# Side-chain requirements for a minibinder against a RiboL-PSP-HEPN domain

The surface that the binder covers on its target, a RiboL-PSP-HEPN domain-containing protein from Gammaproteobacteria, is largely helical. Segments from near both ends of the chain form a hydrophobic patch with a polar rim, flanked by a loop bearing tyrosine and proline. The 70-residue binder lays its first helix along this patch, while its second helix meets the loop and the target's C-terminal helix.

Target sequence: MSKKRNYVEEILDIKSRNNKTFPRYELIVKRVHPLVEGFRTIKKLPASTSFRNEWLKYGAIGYVAIMEGYFRLLIADLINAGSPYKDRIVELREIKFTPEVVLAIQDKKVTLGEFIAHLLPINRLSDIDNHLSVLLGASFLKSLKAEPTYPPTNMKPFGELFPNTFPHIERLFELRHIYAHELATKEKVPVKLLESYISSSAHFIYQTEVFISEKVGI

Starting binder sequence: MSAVRRALLRAAFLYQVISAFDGDPDDDDESLIRYVVQQARFQLARRGHDVSYREAARRIRAVLRELRRR

Structure prediction before any mutation:
């Protein structure tokens, strides 16, 4: 039958590739850079528009993986910050702890937050909203929409200045799913629309970092 | 990692992604730099950190330059 997954090994493999101090910031600053440069290069290729557009789709898949990794690390960091966030993990889902996992946590080879975050699905915007809403004790997306932004004057709510953000994030996850399973798909997205999806995601991550910094301080 | 460093790094993140699609690839987008610097300074000021525009811009540009060398 199928071989049972070893979550501790998976987490340790991931950690061996990441900066030990603040892997969340390492991901969004250093690891995103080659992808961004790749986008710039692909956009300038002296090739057919159709060929260039196909390669931009692969870049979008890579960007969604960075976004998923960011939120997984954020969830881990939030749980590791302690009460009250740690106390709410029982509301996320039923989690089974094997003796191997318990020992790895006790030996500080992996943290509780790293283990729990590794188990959570992050395949769509609603997954992010559900997990963070449970941990934060309030609706995450509703709170984020109401967050004041700067500039301009009046510090308008994030949802007012960037009204298409959440639909764009949902579309990015959908595109990742389609493209990852059908590399030669005829699902086409205008380059400018794809760029706006990715730009929306950057504002989403940025505003999330600001909100979490204000509320939690991590 | 300090609150100041975190603010500067997330500003560099935002600049990197946005500049790839709307910026001049041969030059820094001065309008975008001003936006991310003032956002960072605003958030830092709310937390009691007074960082000048010139210092924040210098440090954000330094982060971006280091990334380009890699």
């Amino acid at each position: 039958m199928s071989k049972k997954r070893n979550y501790v090994e998976e987490i340790l493999d991931i950690k061996s590739r990441n900066n030990k101090t603040f892997p969340r910031y390492e991901l969004i600053v250093k690891r995103v850079h080659p992808l961004v440069e790749g986008f710039r290069t692909i956009k300038k290729l002296p090739a057919s528009t159709s060929f260039r557009n196909e390669w931009l789709k692969y870049g979008a898949i890579g960007y969604v993986a960075i976004m998923e990794g960011y939120f997984r690390l954020l969830i881990a960091d939030l749980i590791n910050a302690g009460s009250p966030y740690k106390d709410r993990i029982v509301e996320l889902r039923e989690i089974k702890f094997t003796p191997e996992v318990v020992l790895a946590i006790q030996d500080k080879k992996v943290t509780l937050g790293e283990f729990i975050a590794h188990l959570l699905p992050i395949n769509r915007l609603s997954d992010i909203d559900n997990h963070l809403s449970v941990l934060l004790g309030a609706s995450f997306l509703k709170s984020l929409k109401a967050e004041p932004t700067y500039p301009p004057t009046n510090m308008k709510p994030f949802g007012e200045l960037f009204p298409n953000t959440f639909p764009h994030i949902e579309r990015l996850f959908e595109l990742r799913h389609i493209y990852a399973h059908e590399l030669a798909t005829k699902e086409k997205v205008p380059v400018k629309l794809l760029e706006s999806y990715i730009s929306s995601s950057a504002h989403f991550i940025y505003q999330t970092e600001v909100f979490i910094s204000e509320k939690v301080g991590i | 990692m300090s609150a100041v460093r975190r603010a500067l790094l997330r500003a560099a993140f935002l600049y990197q992604v946005i500049s790839a699609f709307d910026g001049d690839p041969d030059d820094d987008d001065e309008s975008l730099i001003r936006y991310v610097v003032q956002q960072a300074r605003f958030q830092l000021a709310r937390r009691g950190h007074d960082v000048s525009y010139r210092e924040a811009a210098r440090r954000i540009r330094a982060v971006l330059r280091e990334l380009r060398r890699r």

All structures and effects on binding described here are computed with a model rather than measured. Each variant makes one substitution in the incumbent, the best binder so far, and is compared with it.

## The faces of the first and second helices

Ile18Tyr, in the first helix, is predicted to destabilize the complex severely. Isoleucine rests against target Ser199 and His203, whereas tyrosine hydrogen-bonds to His203 but leaves Ser199. Binder Leu14 also loses target Ala202 and His203, suggesting that the ring is accommodated at the expense of neighbouring packing.

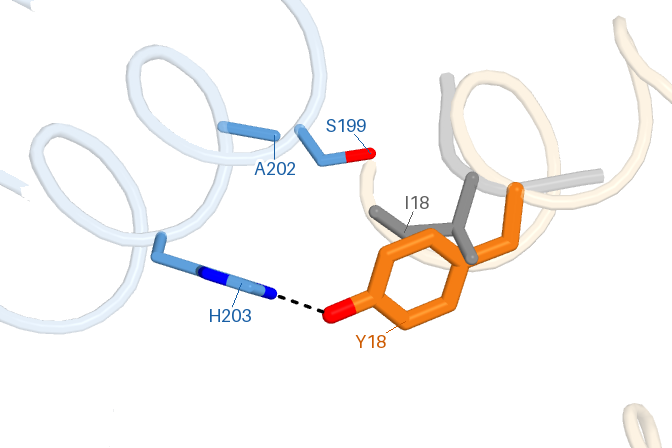
Ile18Tyr beside target Ser199, Ala202 and His203, with the old side chain in gray, the new one in orange and target residues in blue. Each close-up shows one of several predicted models, with close polar atoms joined by dashes; the text follows the consensus of the predictions, so the two can differ.

In the second helix, Gln39Tyr comes out far behind in the prediction. Glutamine lies against target Tyr150 and Tyr206 and hydrogen-bonds to the Tyr150 backbone. Tyrosine instead meets target Tyr150, Pro151 and Val210, and the binder shifts, perhaps because the ring is too large for the space between loop and helix.

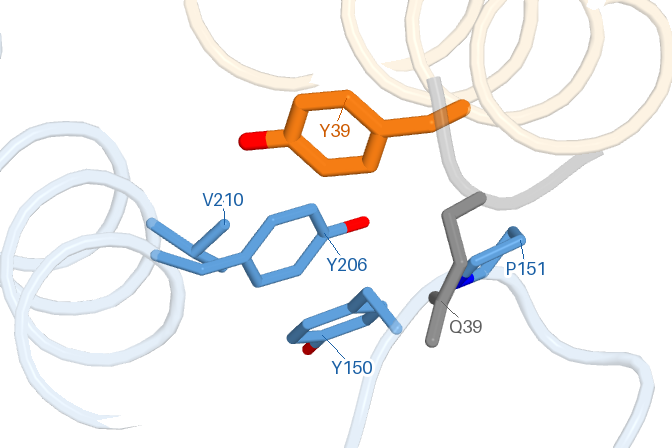
Gln39Tyr with target Tyr150, Pro151, Tyr206 and Val210.

Gln39Val, at the same position, is expected to hurt binding, though less severely. Valine touches target Tyr150 and Pro151 but has neither the hydrogen bond nor the Tyr206 contact. Its short side chain probably cannot bridge the loop and the helix.

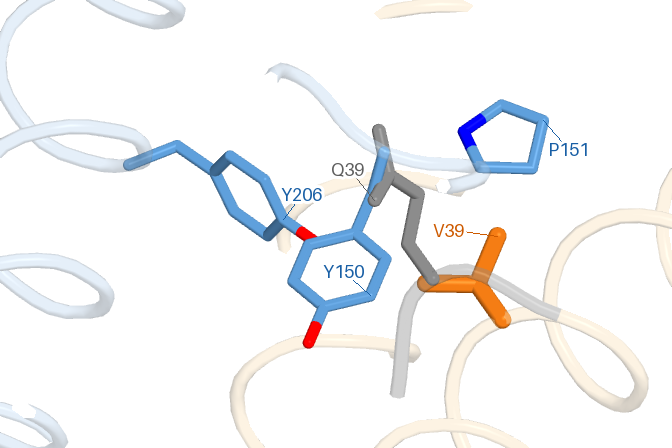
Gln39Val with target Tyr150, Pro151 and Tyr206.

One turn along, Gln43Asn falls far behind the incumbent in the prediction. Glutamine sits against target Val210, while asparagine, one methylene shorter, only grazes target Glu214. Binder Arg10 also loses Val210, so reach may matter for covering this nonpolar spot.

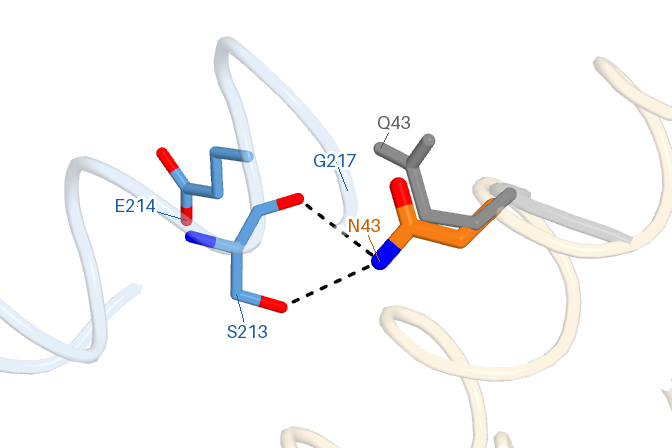
Gln43Asn near target Ser213, Glu214 and Gly217, with the old binder superimposed on the new pose.

Back in the first helix, Ala11Leu is expected to hurt greatly. Alanine makes only marginal contact with target Tyr206, and with leucine the binder cannot be placed reliably. Crowding is plausible, but there are no dependable new contacts to confirm it.

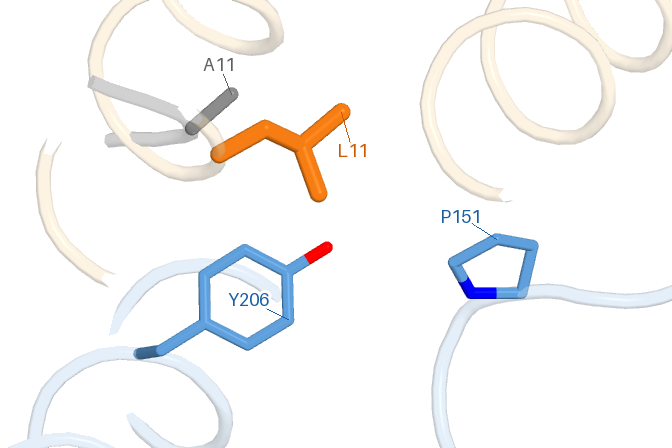
Ala11Leu with target Pro151 and Tyr206.

## The ends of the covered surface

A large destabilization is predicted for Arg6Tyr, early in the first helix. Arginine extends across target Phe22, Tyr25 and Ile218 and hydrogen-bonds to the Ile218 backbone. Tyrosine touches only target Pro23, and binder Leu9 loses target Tyr25. A rigid ring seems a poor replacement for a long, flexible chain that spans both segments of the target.

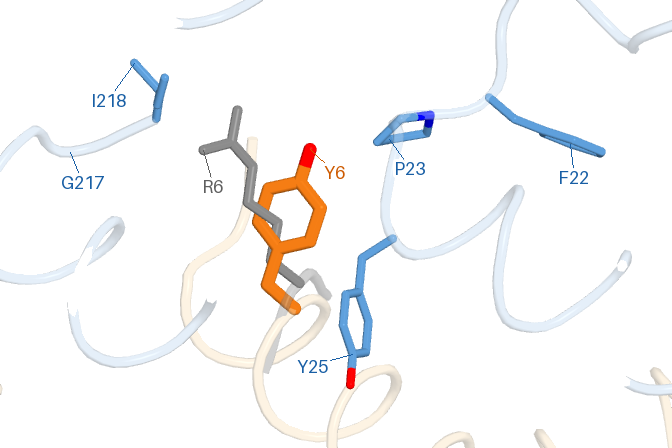
Arg6Tyr with target Phe22, Pro23, Tyr25 and Ile218.

Arg47Gln, late in the second helix, comes out ahead in the prediction and becomes the incumbent. Glutamine preserves arginine's hydrogen bond to target Ser213 and adds contact with target Glu214, while the backbone of binder Phe21 gains a hydrogen bond to target Lys43. A compact, neutral amide apparently suits this edge, despite the nearby acidic residue.

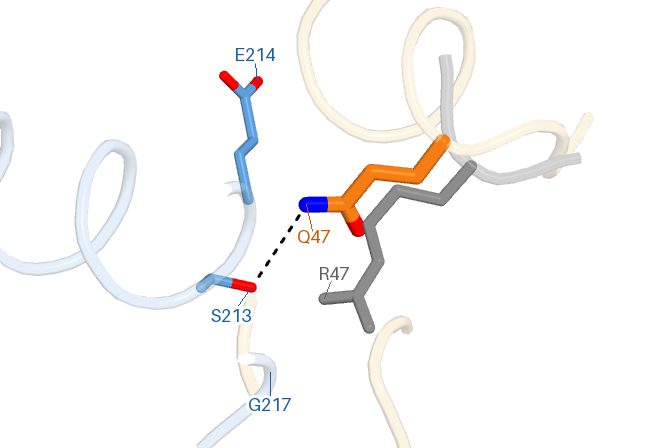
Arg47Gln with target Ser213, Glu214 and Gly217.

At the end of the first helix, Phe21Met is predicted to stabilize the complex, and it is carried forward alongside Gln47. Both side chains contact target Glu195 and Ile198. Methionine lacks the backbone hydrogen bond to target Lys43 but recovers a contact with target Phe39 that the starting design had, and binder Phe42 gains target Pro151. The flexible thioether chain may fit this largely hydrophobic site more closely than a ring does.

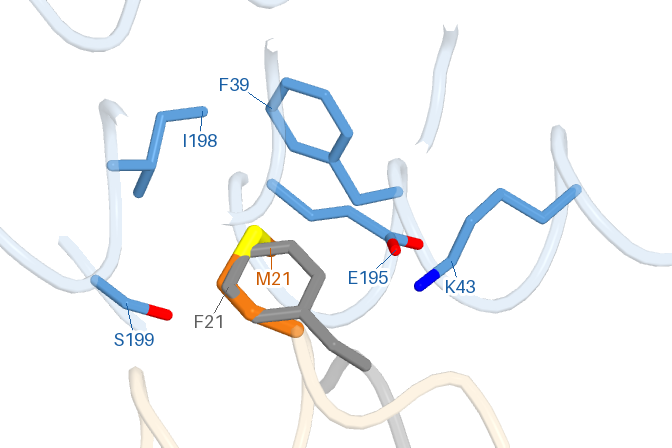
Phe21Met with target Phe39, Lys43, Glu195 and Ile198.

## Along the target's C-terminal helix

Arg10Ala leaves predicted binding about the same, so the incumbent stands. Arginine lies against target Tyr206, Glu209 and Val210, and alanine retains all but Val210. Nearby in the first helix, binder Arg5 gains a salt bridge to target Glu26 and binder Arg6 a hydrogen bond to target Ser213, which may offset the loss.

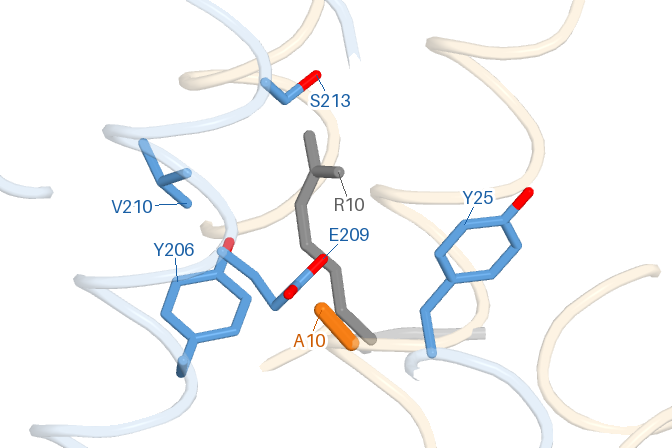
Arg10Ala with target Tyr206, Glu209, Val210 and Ser213.

Ile18Leu comes out level in the prediction and is not retained. Leucine touches target Ser199 and His203 just as isoleucine does. Taken with the tyrosine variant, this suggests that the site suits a medium-sized aliphatic side chain, with either pattern of branching.

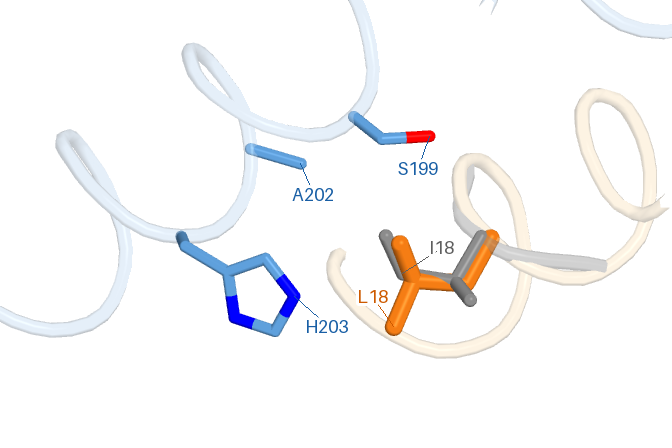
Ile18Leu with target Ser199, Ala202 and His203.

Gln43Met is expected to hurt binding badly. In the incumbent, Gln43 hydrogen-bonds to target Tyr206 as well as touching Val210. Methionine keeps Val210 and adds target Glu214 but loses the bond, and binder Leu9 and Gln16 both lose their contacts with target Val29. Since asparagine also fares poorly, the position may need glutamine's length and polarity together.

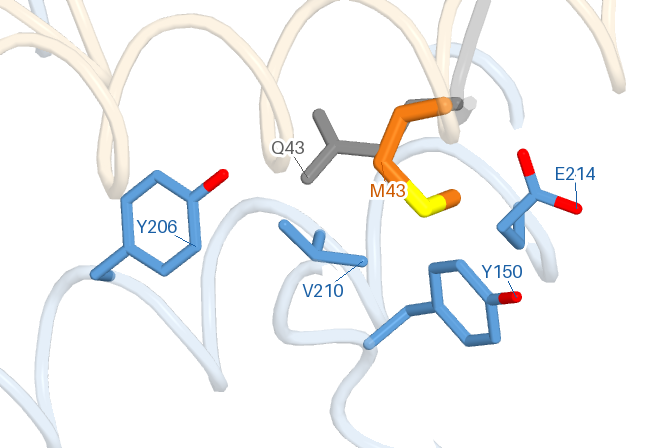
Gln43Met with target Tyr150, Tyr206, Val210 and Glu214.

## The rim of the interface

For Gln16Glu, in the first helix, little change is predicted, and the incumbent remains. Glutamine hydrogen-bonds to target His33 and to the backbone of target Val29. Glutamate keeps the His33 bond, gives up the other and forms a salt bridge with target Arg40, but it also approaches the negatively charged target Glu37. These gains and costs plausibly cancel.

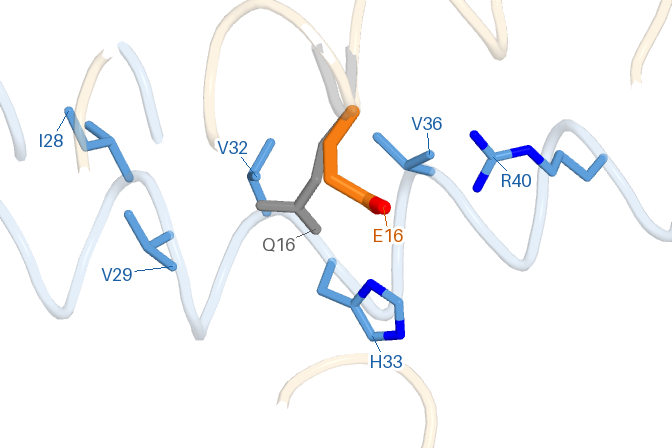
Gln16Glu with target Val29, His33, Val36 and Arg40.

Asp22Asn, in the loop after the first helix, is expected neither to help nor to hurt and is set aside. Aspartate has no consistent partner, and asparagine merely brushes target Lys43, so the charge here probably contributes little.

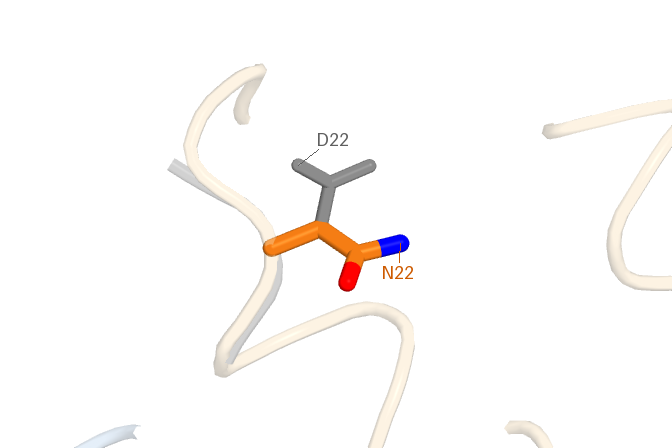
Asp22Asn, with no target residue near enough to be drawn.

In the second helix, Gln38Gly roughly ties with the incumbent in the prediction and is not adopted. A glancing contact with target Pro152 gives way to an equally faint one with target Tyr150. The side chain appears dispensable, even though glycine generally weakens helices.

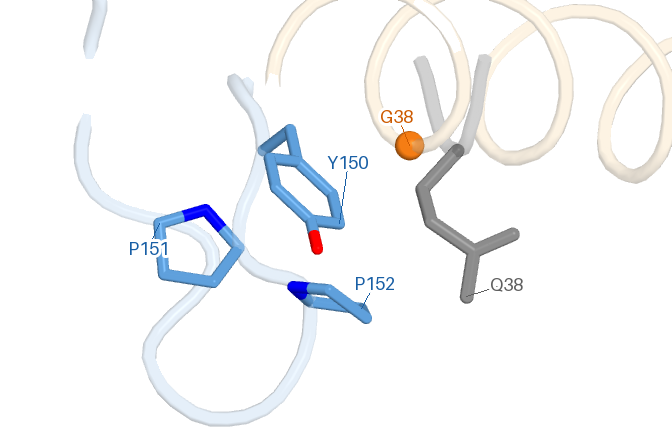
Gln38Gly with target Tyr150, Pro151 and Pro152.

## Around target Tyr206

Leu14Pro, midway along the first helix, is predicted to be strongly destabilizing. Leucine nestles against target Ala202, His203 and Tyr206, while the proline variant yields no trustworthy placement. Proline removes much of that nonpolar surface and lacks the backbone NH needed within a helix, so both packing and fold may suffer.

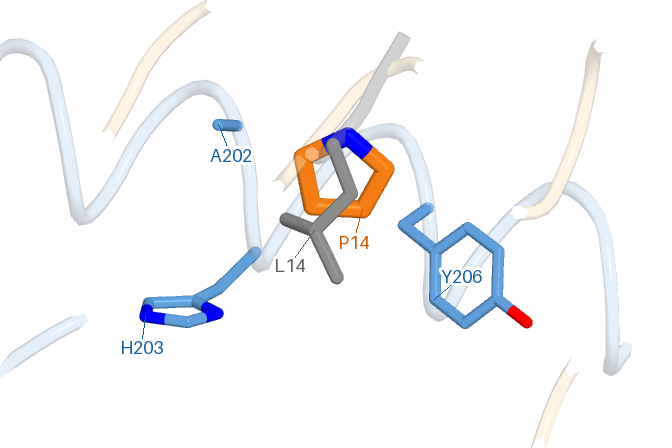
Leu14Pro with target Ala202, His203 and Tyr206.

With Gln39Leu, predicted stability is essentially unchanged, and glutamine stays. Leucine loses the hydrogen bond to the target Tyr150 backbone but still touches both Tyr150 and Tyr206. Tyrosine and valine at this position each lose Tyr206, so bridging the two rings seems more important than the bond. Binder Gln43 also loses its hydrogen bond to target Tyr206 here, which suggests that this bond alone does not explain the Gln43Met result.

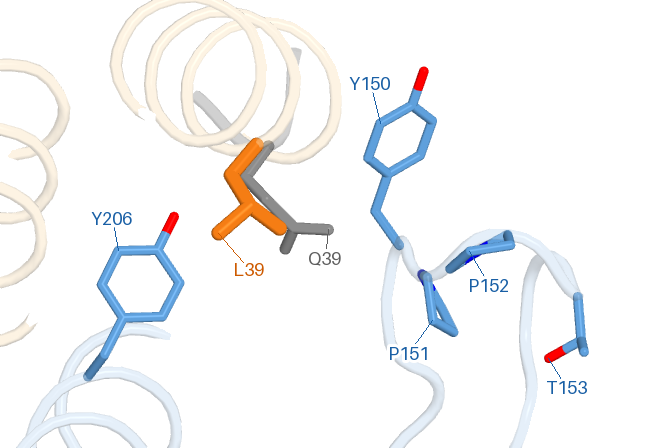
Gln39Leu with target Tyr150, Pro151, Pro152 and Tyr206.

Leu14Lys comes out far behind in the prediction. In place of leucine's contacts with target Ala202, His203 and Tyr206, lysine forms a salt bridge with target Glu214, and the binder adopts a different pose. Burying a charge at the original site is probably too costly, and the new ion pair does not appear to compensate.

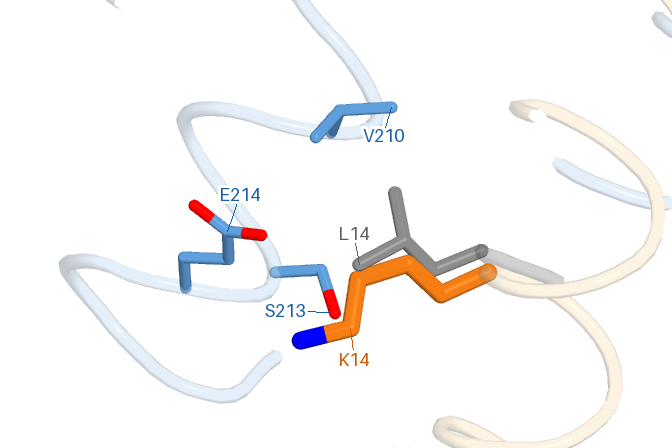
Leu14Lys near target Val210, Ser213 and Glu214, with the old binder superimposed on the new pose.

## The interface as a whole

The best design overall combines Arg47Gln and Phe21Met. It comes out ahead of the starting binder in the prediction, and its interface is modelled with confidence.

Final binder sequence: MSAVRRALLRAAFLYQVISAMDGDPDDDDESLIRYVVQQARFQLARQGHDVSYREAARRIRAVLRELRRR

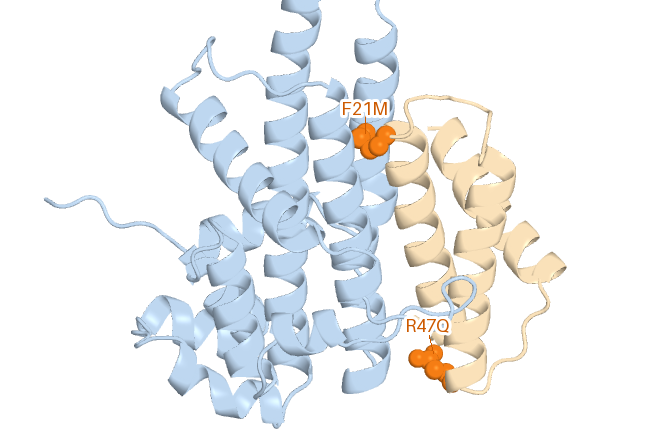
The final complex, with the target in pale blue, the binder in pale orange and the substituted side chains, Met21 and Gln47, as orange spheres.

The predictions favor a first helix that presents a closely fitting nonpolar face. This means leucine at binder position 14 against target Ala202, His203 and Tyr206, isoleucine or leucine at 18, a small residue at 11, and flexible methionine at 21 against target Phe39 and Ile198. At the other end, binder Arg6 supplies the reach to span target Tyr25 and Ile218. Binder Leu9, Phe13 and Val17 complete this face, although no variant tests them.

On the second helix, the predictions favor glutamine or leucine at 39 to bridge target Tyr150 and Tyr206, glutamine at 43 over target Val210, and glutamine at 47 beside target Ser213. Binder positions 10, 16, 22 and 38 tolerate the substitutions tried, without predicted gain. The choices to avoid are tyrosine at 6, 18 or 39, valine at 39, leucine at 11, asparagine or methionine at 43, and proline or lysine at 14.